Engineer: The target is a CoA-binding domain-containing protein from Pezizomycotina, possibly just one domain of it: METAIRTFFANPRFAVVGASSDTAKYGYKVFAWYLSHGLPVTGINPKTPTILEQQTVPGLDSLEAPSETSVSIITPPAITLKTVERAKELGIKVVWCQPGSENEEVLQFAKNNGITCIANGACVLVDGENGLKLAGRDWKL

The starting antibody Fv, numbered sequentially along its heavy (HC) and light (LC) chains, is: VH: QVQLQQWGAGLLKPSETLSLTCGVYGESILRHPWSWVRQPPGKRLEWIGEINQFGRTNYHPSLKSRVTISLDMSKNQFSLNLTSVTAADTAVYFCARINGGSYLSLDPWGQGTLVTVSS VL: DIQMTQSPSFVSASVGDRVTITCRASQGIYKFLAWYQQKPGKAPKLVIYAADKLQSGVPSRFSGSGSGTEFTLTISSLQPEDFATYYCQHPLDYISFGQGTKLEIK

The predicted pose of the binder on its target:
Amino acid sequence: METAIRTFFANPRFAVVGASSDTAKYGYKVFAWYLSHGLPVTGINPKTPTILEQQTVPGLDSLEAPSETSVSIITPPAITLKTVERAKELGIKVVWCQPGSENEEVLQFAKNNGITCIANGACVLVDGENGLKLAGRDWKL
Amino acid sequence: QVQLQQWGAGLLKPSETLSLTCGVYGESILRHPWSWVRQPPGKRLEWIGEINQFGRTNYHPSLKSRVTISLDMSKNQFSLNLTSVTAADTAVYFCARINGGSYLSLDPWGQGTLVTVSS
Amino acid sequence: DIQMTQSPSFVSASVGDRVTITCRASQGIYKFLAWYQQKPGKAPKLVIYAADKLQSGVPSRFSGSGSGTEFTLTISSLQPEDFATYYCQHPLDYISFGQGTKLEIK
């Protein structure tokens, strides 16, 4: 887990699949976490063009530098699988499945395709600051 | 280390506005989201709402029309206003910090303020 | 909304006893659950977070377990200062608390 988290925070850019404008939702809280820590983050939401005064993009295809982007995922497992399949095609190398986002099929796909996948209950809200320390990365908080 | 202290009027008449303030000591209010929780006498804790470091709010649906939570960055304080109070709003009111490093748990809490709404 | 139900509502126990308190969520919440201790006239105090992680400064006789919909708080050997009311709490999709479990001296 720690090696994967270090790899995740070594990339210069981040994205949140399942970002939400609803302040009660996990996808909002995860996106807000990146912003409050001063990390370069893109919110991905197919329907909501602006979240926390940041422009979103509708999908992974819209990322400027996918191979330099670490992706947090907050979606049901079936959607997560499609996201990780697309991530492979775009050269995204590391994803973080937030709790509830993965199943065995997602994990197996990532393993078979050389994608580093943080999962099994790891949550950026809990483990993110320690992960930034492990990667030797400063943050604003 | 971080301490919350709260103040405000404890006795209100029906239809008045409840107004409480929570002072944050030992860190900036911009480091965390903040919450208000109340506890009617002899009953469970009830979440009222929260405000994050960006000034965005989230309120319990049953209170949304009457509640406002605000930040005052210059004083390192946050506040609760609850309009049009009734006897049902009689409770001990607590402020608390939401700690993201502990799964959005509430720690620490203010000392509590008993607010009584006369009948 | 996710509803939290605690059992039992009351526990009568002696110093040195082991006590287990249960919290059930109306739908799966993974490990997004905290336990709080509240003494009369005082604010709640965080004991356990993320279902099973001990808060700093809380004695090791306290432990939490569970995931999904079923969670427990265990106190392995009660001390006089442990007599209090305990609440579970879920922090997402509008924060909700259990109704509390009062732990009283026998």

Analyst: Every structure and outcome here is a model's prediction, and none is an experimental measurement.

Engineer: What happens with HC Leu30Ile + HC Gly100Tyr + LC Tyr30Val + LC Leu92Phe?

Analyst: This mutant is predicted to boost binding greatly and becomes the reference. The starting design has no dependable placement on the target, but now HC Tyr100, in CDR-H3, rests against the target's helical Trp33 and Leu125. HC Ile30 meets target Leu141, LC Val30 covers target Pro99 and Gly100, and LC Phe92 lies against target Tyr26 and Lys29. Added hydrophobic contact is a plausible cause, though no swap can claim it alone.

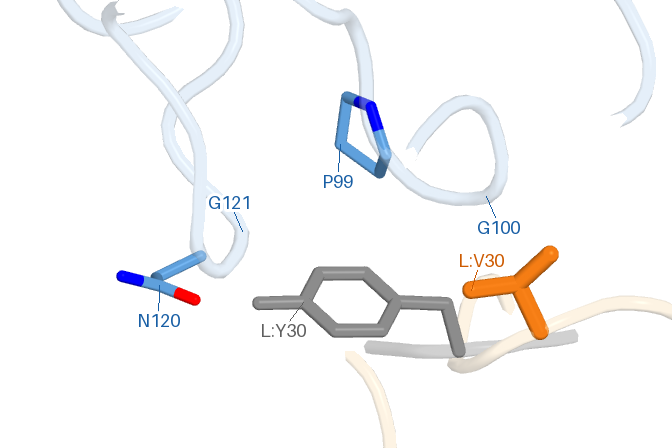
LC Tyr30Val near target Pro99, Gly100, Asn120 and Gly121, with the old side chain gray, the new one orange and target residues blue. The close-ups each come from a single predicted structure, whose polar contacts are dashed; the text counts only contacts that most of the models share.

Engineer: And HC Glu50Asn + HC Tyr103Thr + LC Val30Pro + LC Phe92Ile?

Analyst: Predicted binding diminishes sharply, and the complex becomes uncertain. In the reference, HC Glu50 forms a salt bridge with target Lys29, which neutral asparagine cannot do. HC Tyr103 hydrogen-bonds to the backbone of target Gly121 and leans on Cys123 and Val126, probably beyond threonine's reach. Both LC swaps also reshape hydrophobic contacts, so the blame cannot be divided.

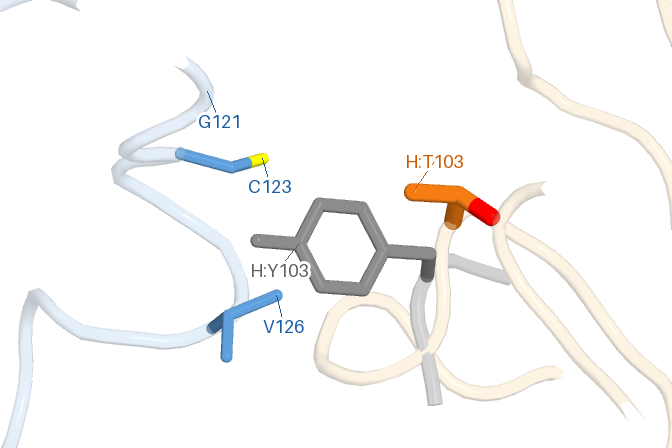
HC Tyr103Thr overlaid on the reference, with target Gly121, Cys123 and Val126.

Engineer: What about HC Tyr100Leu by itself?

Analyst: It is predicted to diminish binding severely. The contact with target Trp33 and Leu125 gives way to no reliable arrangement at all. Leucine is hydrophobic too, so this spot seems to need more, probably the length and flat face of a ring.

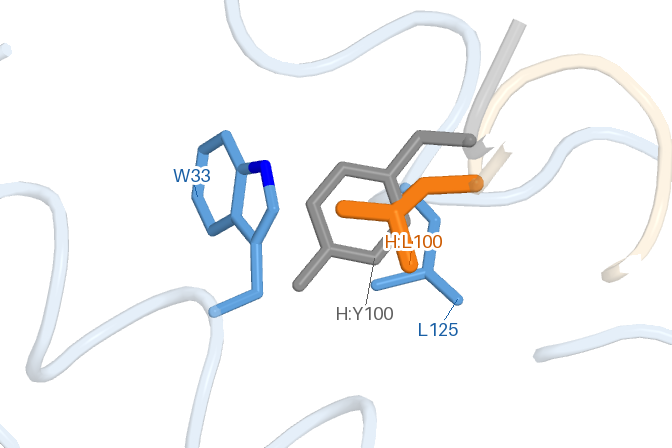
HC Tyr100Leu overlaid on the reference, with target Trp33 and Leu125.

Engineer: How does HC Ile30Phe + HC Tyr100Val + LC Phe32Met fare?

Analyst: Modelled binding diminishes steeply, and the antibody has no settled position. Valine is even shorter than leucine, so losing HC Tyr100 may be enough. But the mutant also removes the LC Phe32 ring from target Tyr26 and Pro99 and enlarges the HC residue beside target Leu141.

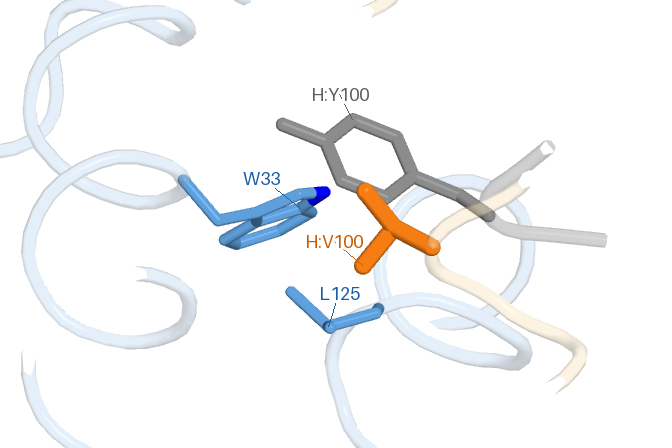
HC Tyr100Val overlaid on the reference, with target Trp33 and Leu125.

Engineer: Next is HC Asn58Leu + HC Tyr103Phe + LC Phe92Pro.

Analyst: The prediction is greatly diminished binding, with no trustworthy complex. HC Asn58 sits against target Ala24 in the reference, and HC Tyr103 offers target Gly121 a hydroxyl that phenylalanine lacks. Proline at LC 92 takes the ring away from target Tyr26 and Lys29 and could distort CDR-L3. This mutant alone cannot show which loss matters.

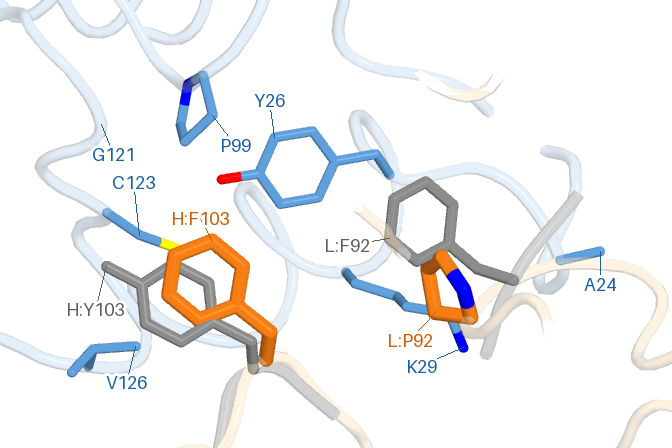
HC Tyr103Phe and LC Phe92Pro overlaid on the reference, with target residues including Tyr26, Lys29, Gly121 and Val126.

Engineer: What does HC Ile30Leu + HC Gly101Arg + LC Lys31Leu do?

Analyst: It is predicted to boost binding, and this mutant is the new reference. HC Gly101 only grazes target Val126, whereas arginine reaches target Glu129 for a salt bridge. LC Lys31 has no lasting contact, whereas leucine settles against target Pro99. HC 30, leucine once more, loosens its hold on target Leu141. The charge pair and the nonpolar contact are both plausible contributors.

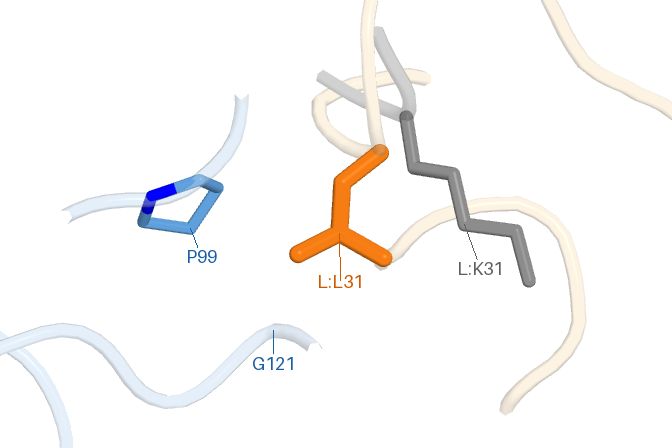
LC Lys31Leu with target Pro99 and Gly121.

Engineer: And HC Arg31Tyr + HC Leu104Gln + LC Phe32Met?

Analyst: Binding is expected to diminish heavily, and no credible docking remains. HC Arg31 gives up the charge that pairs with target Glu129, polar glutamine replaces the HC leucine against target Leu125, and LC Phe32 again surrenders its ring beside target Tyr26 and Pro99. Any of these could be costly.

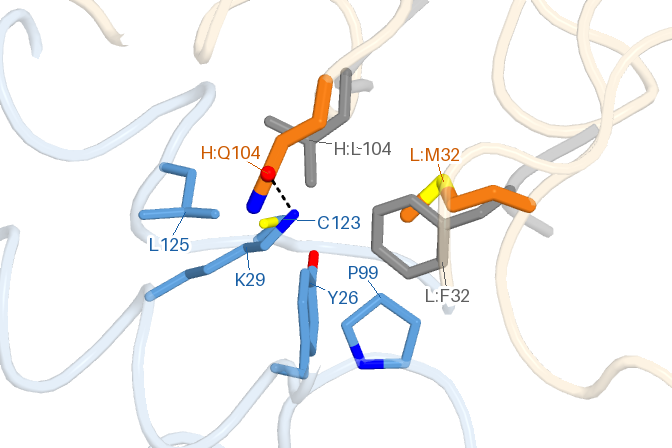
LC Phe32Met and HC Leu104Gln with target Tyr26, Lys29, Pro99, Cys123 and Leu125.

Engineer: What about HC Asn52Val + HC Arg56Met + HC Tyr100Lys?

Analyst: This mutant diminishes predicted binding by a wide margin, leaving its placement unresolved. Valine cannot keep HC Asn52's hydrogen bond to target Tyr28. Methionine might mimic HC Arg56's contact with target Leu52, but not its salt bridge to Glu53. Lysine puts a charge where the HC Tyr100 ring meets hydrophobic residues, and losing that ring may suffice.

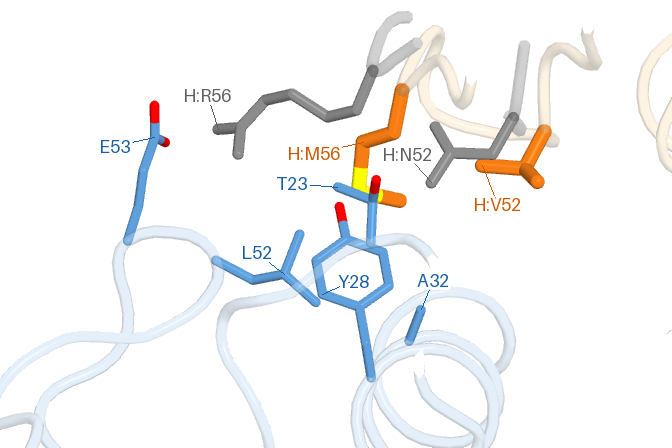
HC Arg56Met and HC Asn52Val with target Thr23, Tyr28, Ala32, Leu52 and Glu53.

Engineer: Does HC Phe54Tyr change anything?

Analyst: It is predicted to diminish binding drastically. In the reference, this CDR-H2 ring nestles among target Ala32, Leu35, Ser36 and Leu52, while the mutant yields no convincing complex. The only addition is a hydroxyl, so I infer that this mostly nonpolar patch lacks either room or a partner for it.

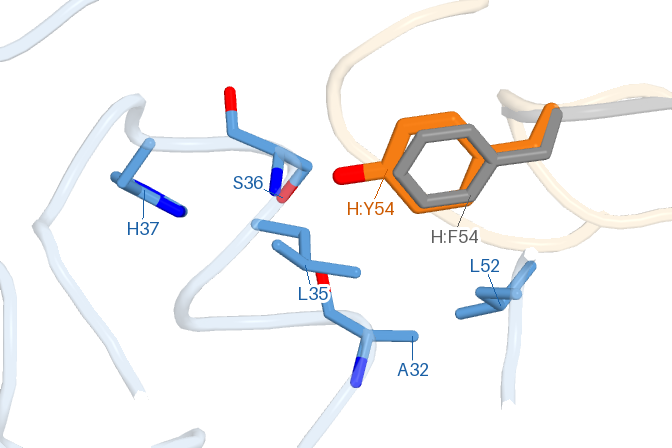
HC Phe54Tyr overlaid on the reference, with target Ala32, Leu35, Ser36, His37 and Leu52.

Engineer: And HC Asn52Asp?

Analyst: A boost in binding is predicted, so the swap joins the reference. Aspartate keeps the hydrogen bond to target Tyr28 and also lies against that residue. Nearby, HC Arg56 gains contact with target Thr23 and Tyr28, and HC Asn58 hydrogen-bonds to the Thr23 backbone. A carboxylate is a strong acceptor of nearly the same shape as the amide, and it may seat the whole CDR-H2 loop more closely.

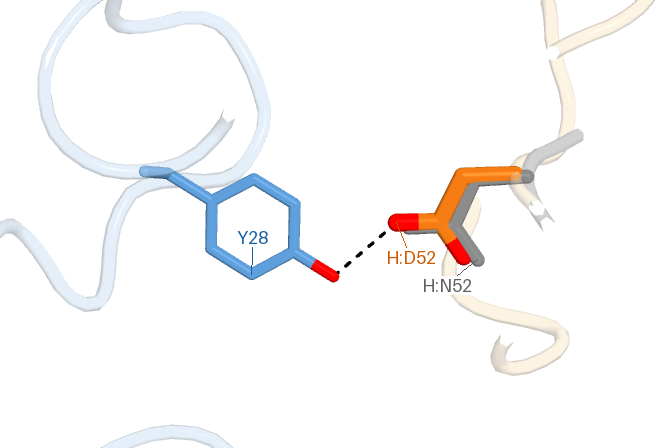
HC Asn52Asp with target Tyr28.

Engineer: How about HC Arg31Gln?

Analyst: Predicted binding is essentially unchanged, and the reference stays. This CDR-H1 position trades its salt bridge with target Glu129 for contact with Leu141, and HC Thr57 loses a backbone hydrogen bond to target Thr23. HC Arg101, which in the current reference bonds to target Asn130, takes over Glu129 and may compensate.

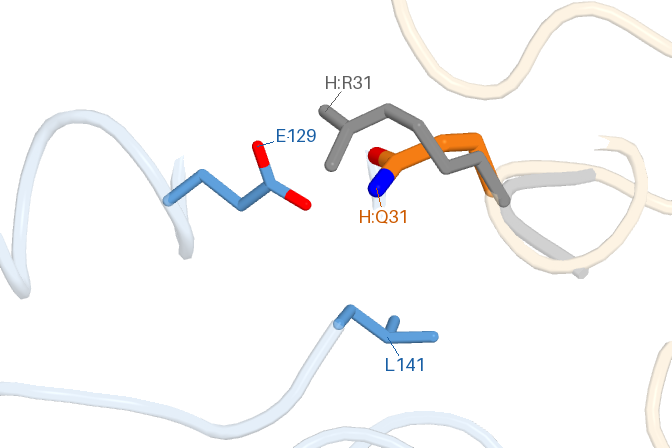
HC Arg31Gln with target Glu129 and Leu141.

Engineer: What comes of HC Phe54Asn?

Analyst: Binding diminishes substantially in the prediction. Asparagine only brushes target Ala32, Ser36 and Leu52, and misses Leu35. HC Arg56 and HC Asn58 also let go of target Thr23. Taken with the tyrosine result, this suggests that the site needs a closely fitting nonpolar ring, which helps anchor the rest of the loop.

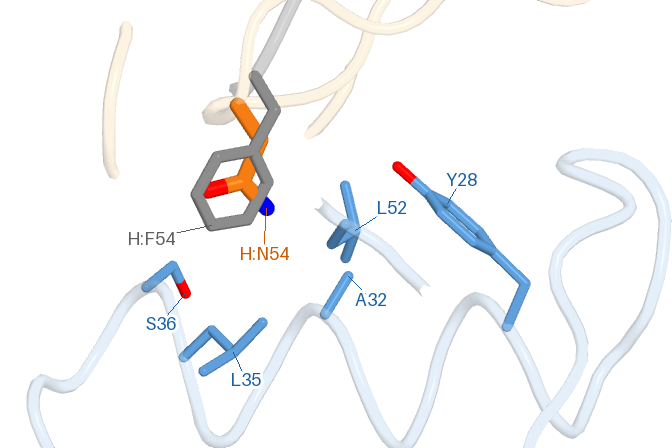
HC Phe54Asn with target Tyr28, Ala32, Leu35, Ser36 and Leu52.

Engineer: And HC Arg56His + HC Arg101Gly + HC Tyr103Pro + LC Leu31Arg?

Analyst: The model predicts severely diminished binding and cannot place the antibody reliably. Histidine is a short, mostly neutral substitute for the arginine paired with target Glu53. CDR-H3 loses the side chains that reach target Asn130, Gly121, Cys123 and Val126, and LC 31 brings a charge to target Pro99 and Gly121. The effects cannot be separated.

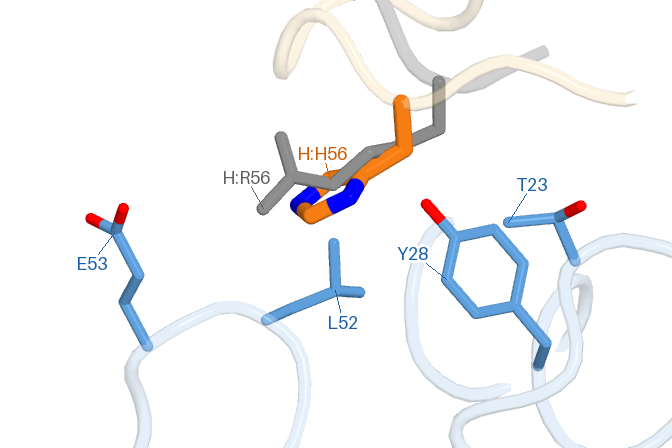
HC Arg56His with target Thr23, Tyr28, Leu52 and Glu53.

Engineer: What does HC Tyr103Phe do alone?

Analyst: It leaves predicted binding about level, so the reference keeps tyrosine. The hydrogen bond to target Gly121 and the contact with Cys123 disappear, but the ring stays on Val126. The hydroxyl therefore looks dispensable. That points toward HC Asn58Leu or LC Phe92Pro in the earlier mutant containing this swap, although the reference has changed since.

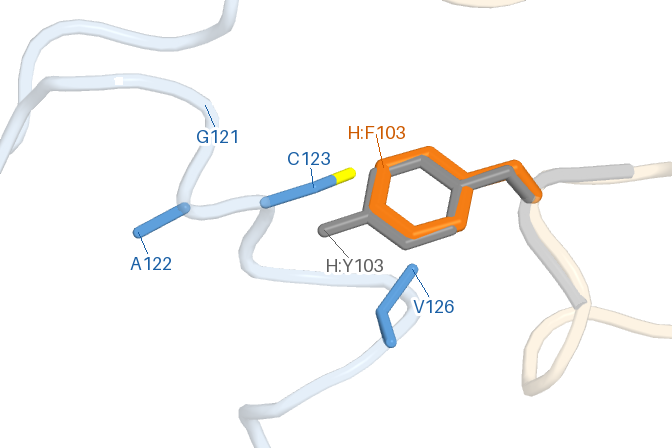
HC Tyr103Phe with target Gly121, Ala122, Cys123 and Val126.

Engineer: And HC Leu30Phe + HC Arg56Thr + HC Leu104Ile?

Analyst: Computed binding diminishes markedly. HC 30 still only skims target Leu141. HC Thr56 keeps contact with target Thr23 and Tyr28 and hydrogen-bonds to the latter, but loses Leu52 and the Glu53 salt bridge. HC 104 shifts from target Leu125 to Tyr26. Although LC Phe32 gains target Val126, HC Tyr100 leaves Trp33, HC Tyr103 leaves the Gly121 backbone and LC Val30 leaves Pro99. The interface appears to slip, with no single swap identifiable as the cause.

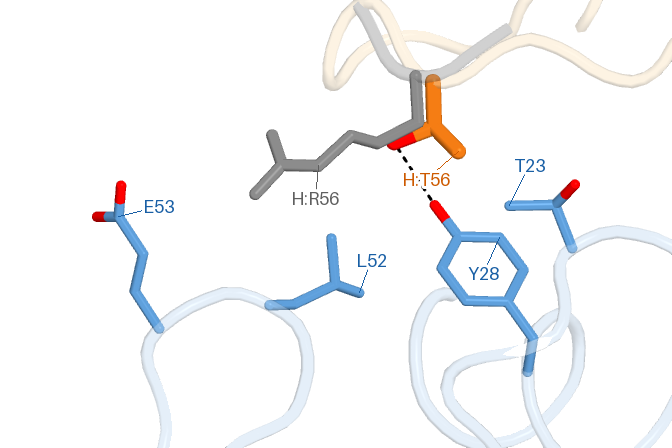
HC Arg56Thr with target Thr23, Tyr28, Leu52 and Glu53.

Engineer: Which design comes out best overall?

Analyst: The reference carrying HC Asn52Asp + HC Gly100Tyr + HC Gly101Arg + LC Tyr30Val + LC Lys31Leu + LC Leu92Phe. It has a confidently modelled interface and far better predicted binding than the start. Its sequence is: VH: QVQLQQWGAGLLKPSETLSLTCGVYGESILRHPWSWVRQPPGKRLEWIGEIDQFGRTNYHPSLKSRVTISLDMSKNQFSLNLTSVTAADTAVYFCARINYRSYLSLDPWGQGTLVTVSS VL: DIQMTQSPSFVSASVGDRVTITCRASQGIVLFLAWYQQKPGKAPKLVIYAADKLQSGVPSRFSGSGSGTEFTLTISSLQPEDFATYYCQHPFDYISFGQGTKLEIK

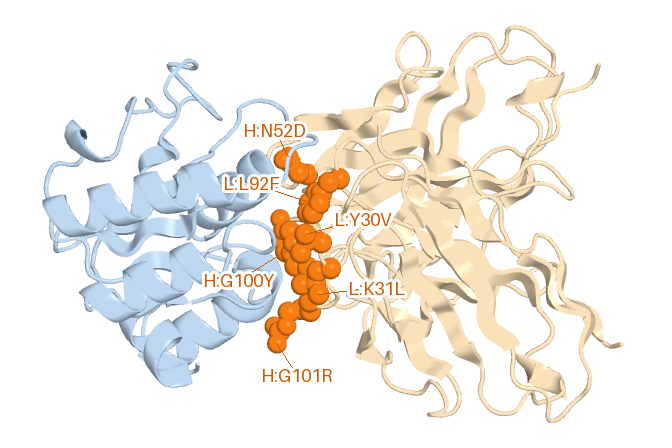
The final complex, with the target pale blue, the antibody pale orange and side chains that differ from the start as orange spheres.

Engineer: So what does this target want from a binder?

Analyst: The predictions most clearly favor two aromatic anchors: HC Phe54 among target Ala32, Leu35, Ser36 and Leu52, and HC Tyr100 against target Trp33 and Leu125. They also favor aspartate at HC 52, bonded to target Tyr28.

With less certainty, since these swaps come in groups, they favor nonpolar side chains at LC 30 to 32 around target Pro99, a ring at LC 92 beside target Tyr26, and leucine at HC 104 on target Leu125. The same caution applies to the charges: HC Glu50 for target Lys29, HC Arg56 for target Glu53, and HC Arg101 near target Glu129 and Asn130. HC 31 tolerates glutamine, and HC 103 accepts tyrosine or phenylalanine.

The swaps to avoid, on these predictions, are those that shrink either anchor or add a hydroxyl at HC 54, along with combinations that strip several rings or charge pairs at once.